Side-chain substitutions at the interface of a minibinder and a UPF0102 protein

The starting design was a 68-residue minibinder that laid its first strand and its helix against UPF0102 protein E2O51_02300, from a Gammaproteobacteria bacterium. All structures and binding outcomes described here were computed, and none was measured.

Target sequence: MTRQASGHSWEAVARDYLQTRGLRILKQRYRCRLGELDLVCSDGATIVIVEVRARKKGSLASAIESVDRKKRRKIIMATQHLLMCNPQWNTQPLRFDVFAVSDIDTTTPQFQWMQNAFDAD

Starting design: MERISIKIDKLPDGYRVIVDINGKEYIFNAFEFPNKKGEKDFELRLIEGPNPSFSLQRFIINVLRYVL

Predicted complex (target, then binder):
């Protein structure tokens, strides 16, 4: 069995689900020297930074827990860079979400979208 | 918090795909075909559940392409 998402792994799967929920995709795989953002979206006026985590085994909770303090700092720094480069977004509410996928090597994958998974503070 | 589960069962002529999104269930048949690049792709037919949006169908198809 060959597993291949359209060149974007589980990020494309997450993007497609978020679009079904009304989020607009603003950027994908935003990179700067301070870090990388998987998906930058809007939910109405709110800017939503979505980190996509996928695990072959384990609970969805363990996939969410893999976004540790070091990773959160990199996401926050990359977001600050994004806002500097896109000042039109700087006054909008900001939220950090995690989209978790588990059992990715099976025919019963599980997904969880956790809104407000962590704060910038 | 949103929870999605997908269960894929093999059928003689394709797959049965059961999708639960926050307790709302969709049942599809999926049919495999090669796309223009010769890559595995799928067509979905809704059997039971609410009418799926185009984005939902794309999400499900990308999951199938990933796991099958």
């Amino acid at each position: 069995m060959t597993r291949q998402a359209s060149g974007h792994s589980w990020e494309a799967v997450a993007r497609d689900y978020l679009q079904t929920r009304g989020l607009r995709i603003l950027k994908q795989r935003y990179r700067c020297r301070l870090g990388e953002l998987d998906l930058v979206c809007s939910d109405g006026a709110t800017i939503v930074i979505v980190e996509v985590r996928a695990r072959k085994k384990g609970s969805l909770a363990s996939a969410i827990e893999s976004v540790d303090r070091k990773k959160r700092r990199k996401i926050i720094m990359a977001t600050q860079h994004l806002l500097m480069c896109n000042p039109q977004w700087n006054t909008q509410p900001l939220r950090f979400d995690v989209f978790a996928v588990s059992d990715i090597d099976t025919t019963t994958p599980q997904f969880q979208w956790m809104q407000n998974a962590f704060d910038a503070d | 918090m949103e929870r999605i589960s997908i269960k894929i069962d093999k059928l003689p002529d394709g797959y049965r795909v059961i999708v639960d999104i926050n307790g709302k269930e969709y049942i599809f048949n999926a049919f495999e075909f090669p796309n223009k690049k010769g890559e595995k792709d799928f067509e979905l037919r809704l059997i039971e559940g609410p009418n799926p949006s185009f984005s939902l169908q794309r999400f499900i198809i990308n999951v199938l392409r990933y796991v099958l």

The binder's strand ran along the target's edge, with backbone hydrogen bonds from Glu2, Ile4, Ile6 and Ile8 to target Trp113, Phe111, Pro109 and Thr107, respectively. The binder's helix lay beside a target helix, turning Arg58 and Asn62 toward target Asp16, Phe59 and Val63 toward target Val13 and Phe111, and Tyr66 toward target Trp10. Each mutant was made from and compared with the current lead, initially this design.

The E2S/N62K mutant, modelled with the target, appeared to be a much weaker binder. Ser2 kept the hydrogen bond to target Tyr17 but lost the glutamate's packing on that ring and its salt bridge to target Arg21. Lys62 formed a salt bridge with target Asp16, while bringing its positive charge close to target Arg15. Either the lost attraction or the added repulsion could have been responsible.

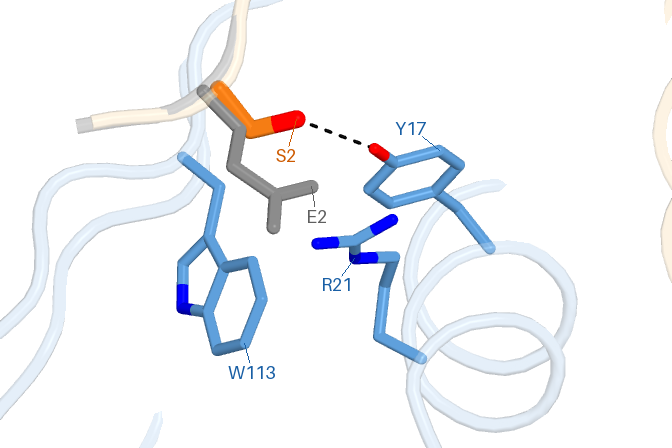
E2S beside target Tyr17, Arg21 and Trp113, with the old side chain gray, the new one orange and target residues blue. Dashes in these pictures mark polar contacts in a single prediction; only those that persist from model to model count as bonds in the text.

Against the current lead, R3Q/R65G likely tied on predicted binding. Binder position 3 only grazed target Phe111 and Gln112, as either arginine or glutamine. Binder Arg65 had been similarly peripheral, and the backbone hydrogen bond from Gly65 to the target's own Arg3 brought no evident benefit. The lead was unchanged.

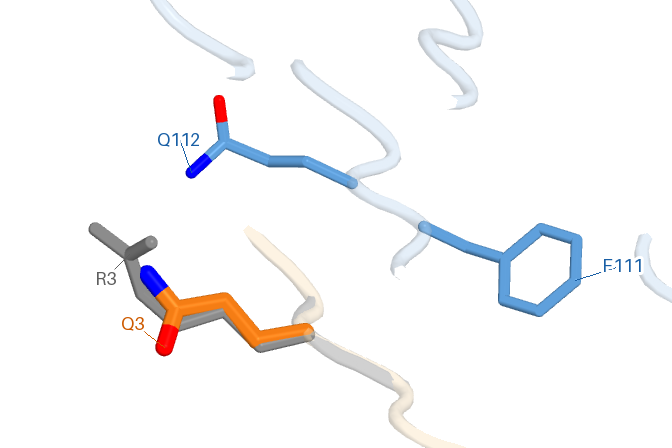
R3Q near target Phe111 and Gln112.

For I4Y/Y66G, the computed advantage lay heavily with the current lead. Binder Ile4 had rested against target Tyr17 and Phe111, and binder Tyr66 had covered target Ala5, Ser9 and Trp10, hydrogen bonding to the last. The mutant could not be placed reliably on the target, so crowding at position 4 and loss of the ring at position 66 were only possible explanations.

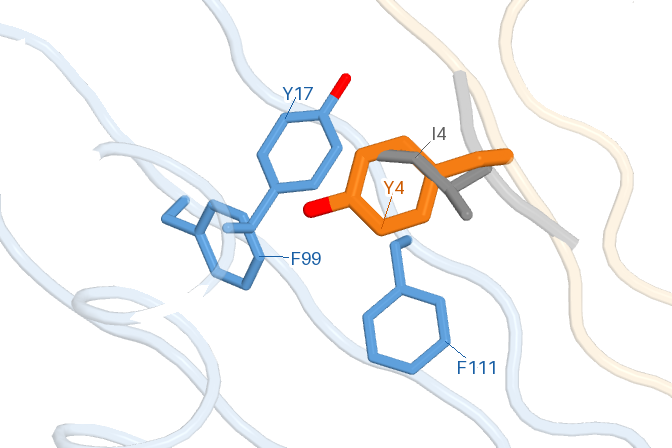
I4Y among target Tyr17, Phe99 and Phe111.

With I6T/N22Q, predicted affinity held steady, and the lead stayed. Thr6, branched like isoleucine, preserved the contact with target Phe111 and the backbone pairing with target Pro109, trading packing on the proline for another hydrogen bond to its backbone. Binder Asn22 had scarcely reached the target, so Gln22, which made no lasting contact, gave up little.

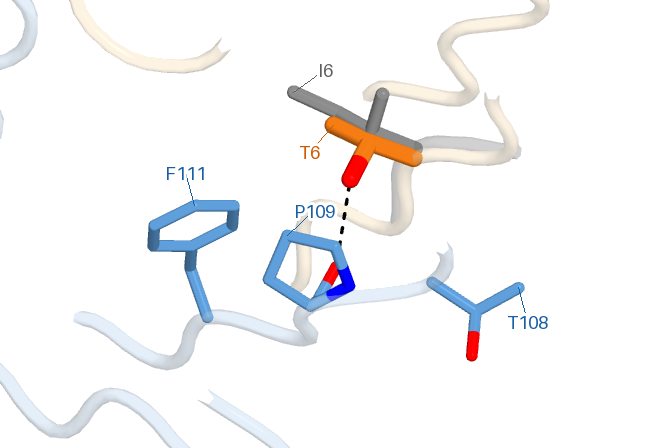
I6T alongside target Thr108, Pro109 and Phe111.

The modelled E2A/S55L mutant seemed a far weaker binder. Ala2 still touched target Tyr17 and Trp113, but its methyl group could offer neither the hydrogen bond to Tyr17 nor the salt bridge to target Arg21. Leu55 extended the serine's contact with target Thr20 to Gln19. Suspicion again fell on the missing carboxylate, although the leucine could not be excluded.

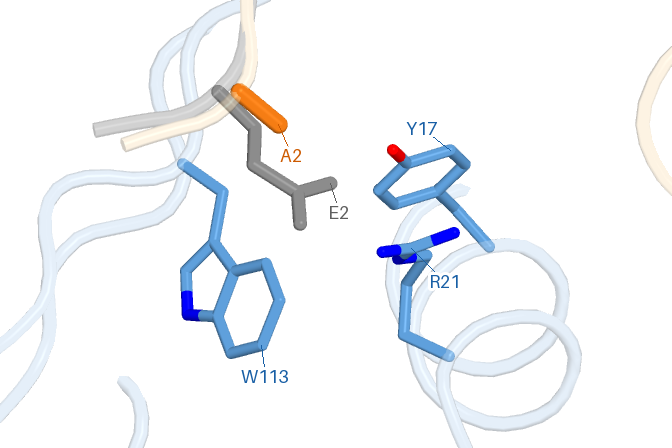
E2A beside target Tyr17, Arg21 and Trp113.

Against the current lead, E2V was predicted to lose on binding. Val2 retained packing against target Tyr17 and Trp113 and backbone pairing with the latter, but lost the polar links to target Tyr17 and Arg21. Made alone, this substitution suggested that nonpolar contact could not replace an acid facing a hydroxyl and a positive charge.

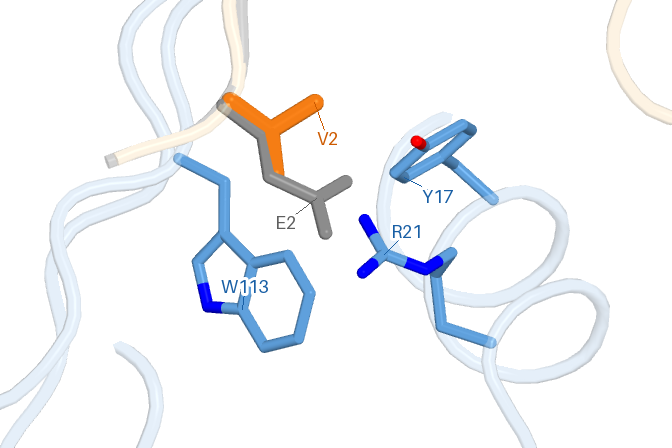
E2V with target Tyr17, Arg21 and Trp113.

Between R58F/V63Q and the current lead, the prediction strongly favored the lead. Phe58 hardly reached the target, whereas the arginine had formed a salt bridge with target Asp16 and a hydrogen bond with Gln19. Gln63 stayed against target Val13 but lost the valine's contact with Phe111. An amide plausibly suited this nonpolar patch poorly, though the two effects were not separated.

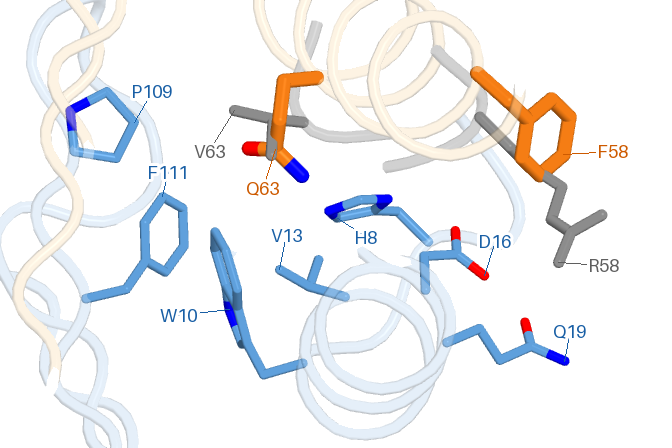
V63Q and R58F with target residues including Val13, Asp16, Gln19 and Phe111.

For N62S, predicted affinity improved, and the mutant became the current lead. Ser62 hydrogen bonded to target Asp16, as the asparagine had. Elsewhere, binder Met1 gained contact with target Met114, while binder Arg58 lost its salt bridge and binder Val63 its contact with target Val13. The smaller side chain may have fitted more easily between the helices, but the contacts did not clearly explain the gain.

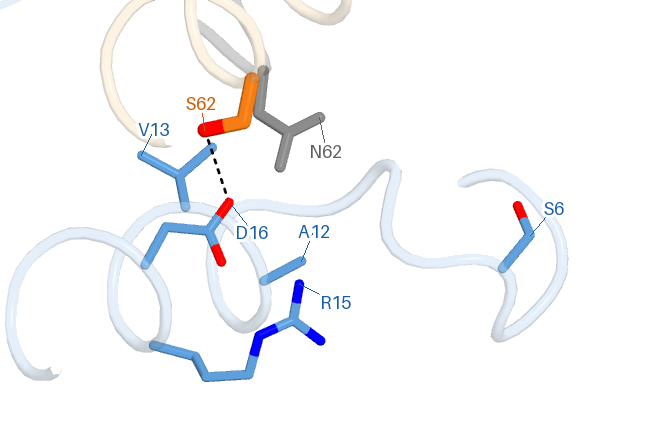
N62S near target Ala12, Val13, Arg15 and Asp16.

In its modelled complex, M1N/I6V appeared to be a stronger binder, and both substitutions were carried forward. Asn1 remained against target Met114 but gave up the methionine's contact with Gln112. Val6 kept the backbone pairing and the contact with target Phe111, and also leaned on target Pro109. These modest shifts did not reveal which substitution had helped.

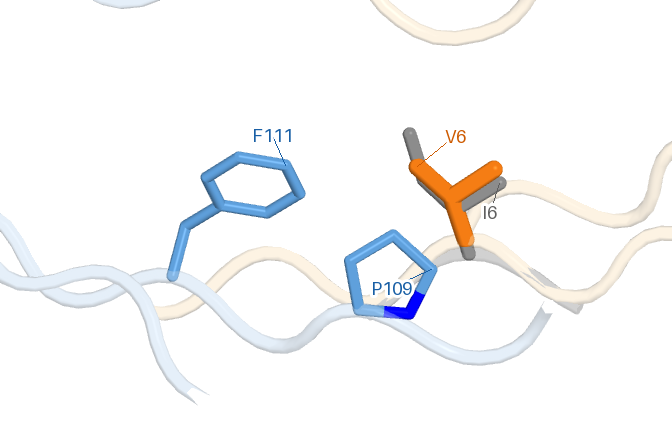
I6V beside target Pro109 and Phe111.

Against the current lead, F59I lost heavily on predicted binding. The ring of binder Phe59 had spanned Val13, Asp16 and Tyr17 on the target's helix and Phe111 on its strand. With isoleucine, no dependable arrangement of the complex emerged. A shorter, branched side chain probably could not fill that space, despite being hydrophobic.

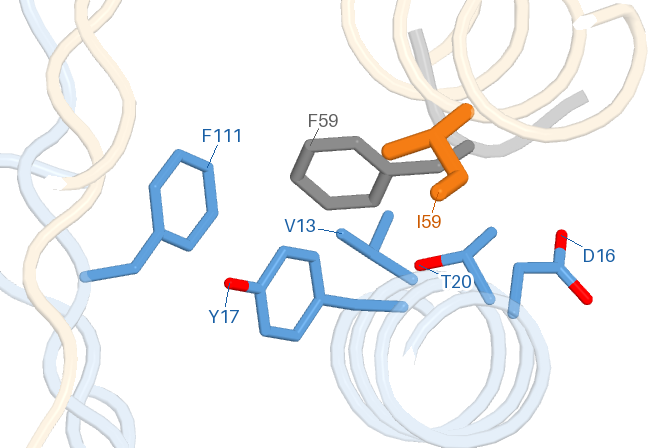
F59I among target Val13, Asp16, Tyr17, Thr20 and Phe111.

Between E2D/S55E and the current lead, the computed advantage went to the mutant, which took over as lead. Asp2 no longer packed against target Arg21, yet preserved the salt bridge to it and the hydrogen bond to target Tyr17, consistent with the carboxylate mattering more than chain length. Glu55 reached target Gln19 as well as Thr20. Leucine had done likewise in a disfavored mutant, and neither new residue could be credited alone.

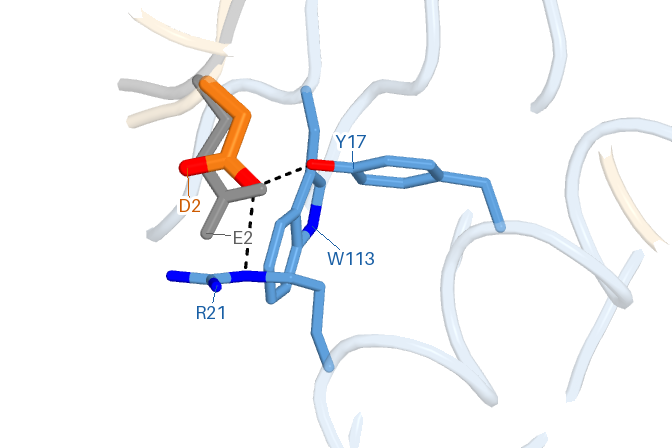
E2D beside target Tyr17, Arg21 and Trp113.

With I4Y/K7H, predicted affinity declined sharply. Tyr4 kept the isoleucine's contacts with target Tyr17 and Phe111, and His7 lay on target Thr108 as the lysine had. However, binder Ile21 parted from target Tyr17, and binder Arg58 lost its packing on target Asp16 and its hydrogen bond to Gln19. The bulkier tyrosine may have wedged the surfaces apart.

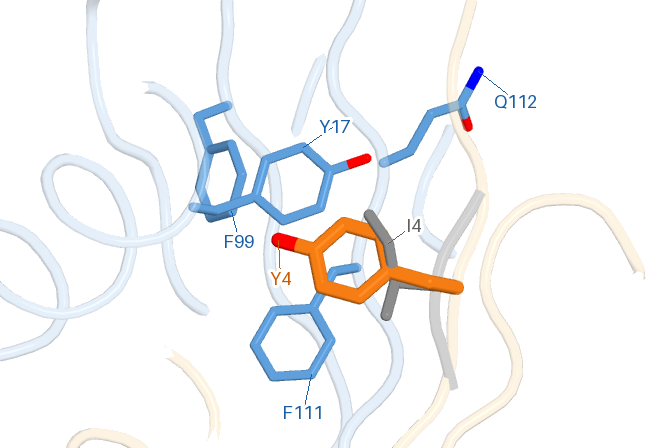
I4Y with target Tyr17, Phe99, Phe111 and Gln112.

The D2F/I21F mutant was, as modelled, a much weaker binder. Phe2 lay against target Arg21 and Trp113 but forfeited the aspartate's salt bridge and its hydrogen bond to target Tyr17. On the binder's second strand, Phe21 only brushed that tyrosine, where isoleucine had packed against it. Both changes thus appeared to loosen the hold on the same target ring.

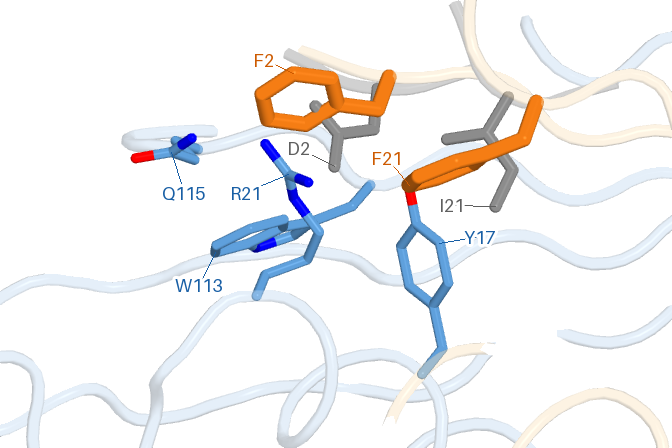
D2F and I21F near target Tyr17, Arg21, Trp113 and Gln115.

Against the current lead, K7H was a likely tie in computed binding and was not adopted. Histidine, like lysine, rested on target Thr108. Its neutrality here pointed to I4Y as the main liability in the I4Y/K7H pair.

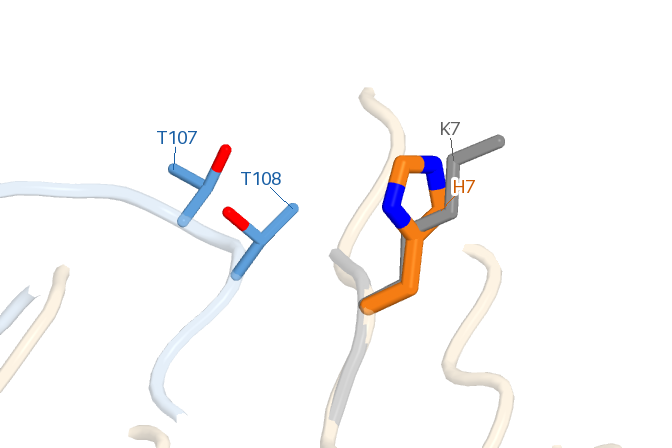
K7H alongside target Thr107 and Thr108.

The predicted comparison of R58N with the current lead gave neither the advantage, and the arginine was kept. Asn58 barely reached target Asp16, abandoning the salt bridge to it and the hydrogen bond to target Gln19. Such polar contacts can yield little because they replace interactions with water. The result also shifted suspicion for R58F/V63Q toward the glutamine, without clearing the phenylalanine.

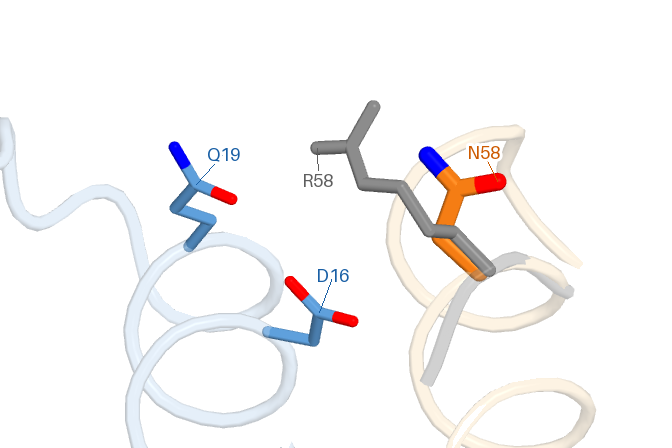
R58N near target Asp16 and Gln19.

For R58N/V67S, expected affinity was essentially unchanged, and the lead remained. Asn58 again shed the arginine's polar contacts. Ser67 lost the valine's packing on target Thr107 and only skimmed Trp10, Thr106 and Pro109, while binder Tyr66 lost its hydrogen bond to target Trp10 and gained contact with Val13. The end of the binder's helix seemed able to accommodate some rearrangement.

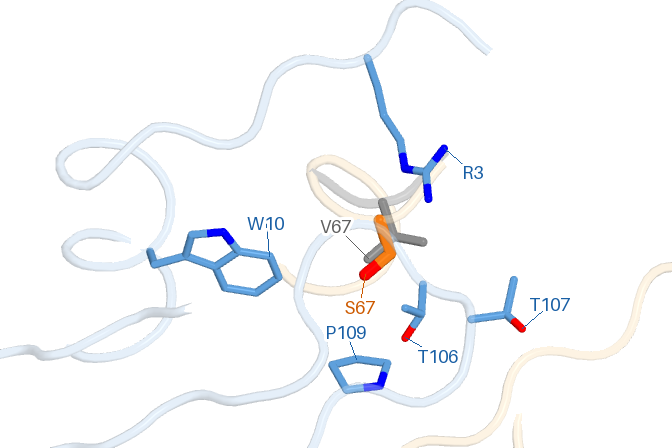
V67S with target Arg3, Trp10, Thr106, Thr107 and Pro109.

Modelled in complex, N1M/V63L appeared to bind far more weakly. Met1 regained target Gln112 but lacked the asparagine's hydrogen bond to the backbone of target Gln115. Leu63 touched target Trp10, Val13 and Pro109 in addition to Phe111, yet binder Phe59 lost its own contact with Phe111, and binder Arg58 its salt bridge. The leucine may have gained contacts by displacing a more important neighbor, although the reversion at position 1 could also have contributed.

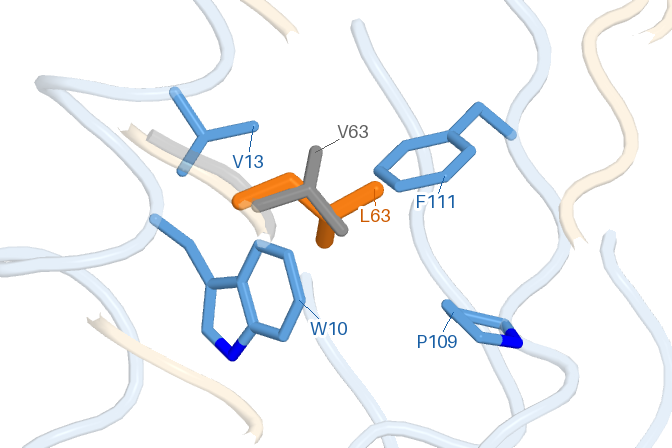
V63L among target Trp10, Val13, Pro109 and Phe111.

Against the current lead, I8M/F59V likely lost on predicted binding. Val59 still touched target Asp16 and Tyr17 but fell short of Val13 and Phe111, again suggesting a need for the ring's reach. Met8 kept its backbone pairing and added packing on target Thr107 and Pro109. That may have made the loss milder than with F59I, but the two mutants came from different leads and I8M was never tested alone.

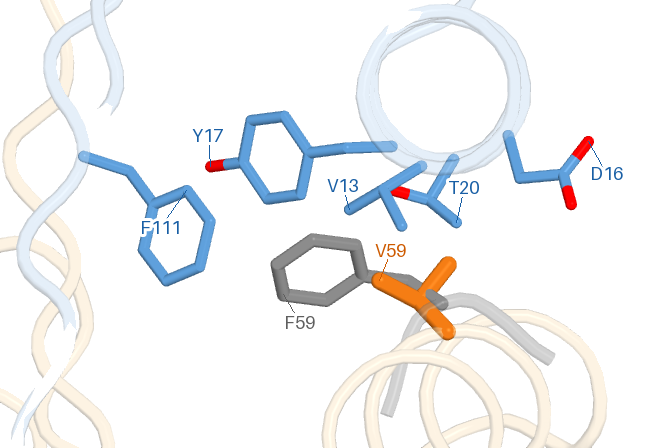
F59V among target Val13, Asp16, Tyr17, Thr20 and Phe111.

The best design overall carried M1N, E2D, I6V, S55E and N62S. It was predicted to bind far better than the starting design, and its interface was modelled with confidence.

Final design: NDRISVKIDKLPDGYRVIVDINGKEYIFNAFEFPNKKGEKDFELRLIEGPNPSFELQRFIISVLRYVL

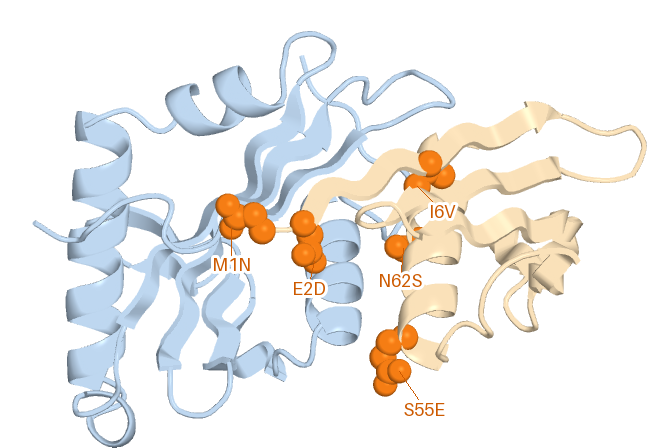
The whole final complex, with the target pale blue, the binder pale orange and side chains that differ from the start as orange spheres.

Taken together, the predictions favored a binder that paired its strand with the target's backbone from Thr107 to Trp113 and fitted closely around target Tyr17 and Phe111. The clearest preferences were for phenylalanine at binder position 59, bridging the target's helix and strand, and an acid at position 2, engaging target Tyr17 and Arg21. Isoleucine at binder positions 4 and 21 and valine at 63 completed the nonpolar center, though the evidence for these came from paired substitutions. At position 62, a small hydrogen-bonding serine was favored opposite target Asp16.

Binder Asn1, Val6 and Glu55 accompanied predicted gains without being tested individually, whereas positions 3, 7, 22, 58, 65 and 67 each tolerated a replacement. The predictions argued against removing the charge at position 2 or shrinking the side chain at 59. More tentatively, they disfavored added bulk at positions 4, 21 and 63, a polar residue at 63, and lysine at 62 beside target Arg15.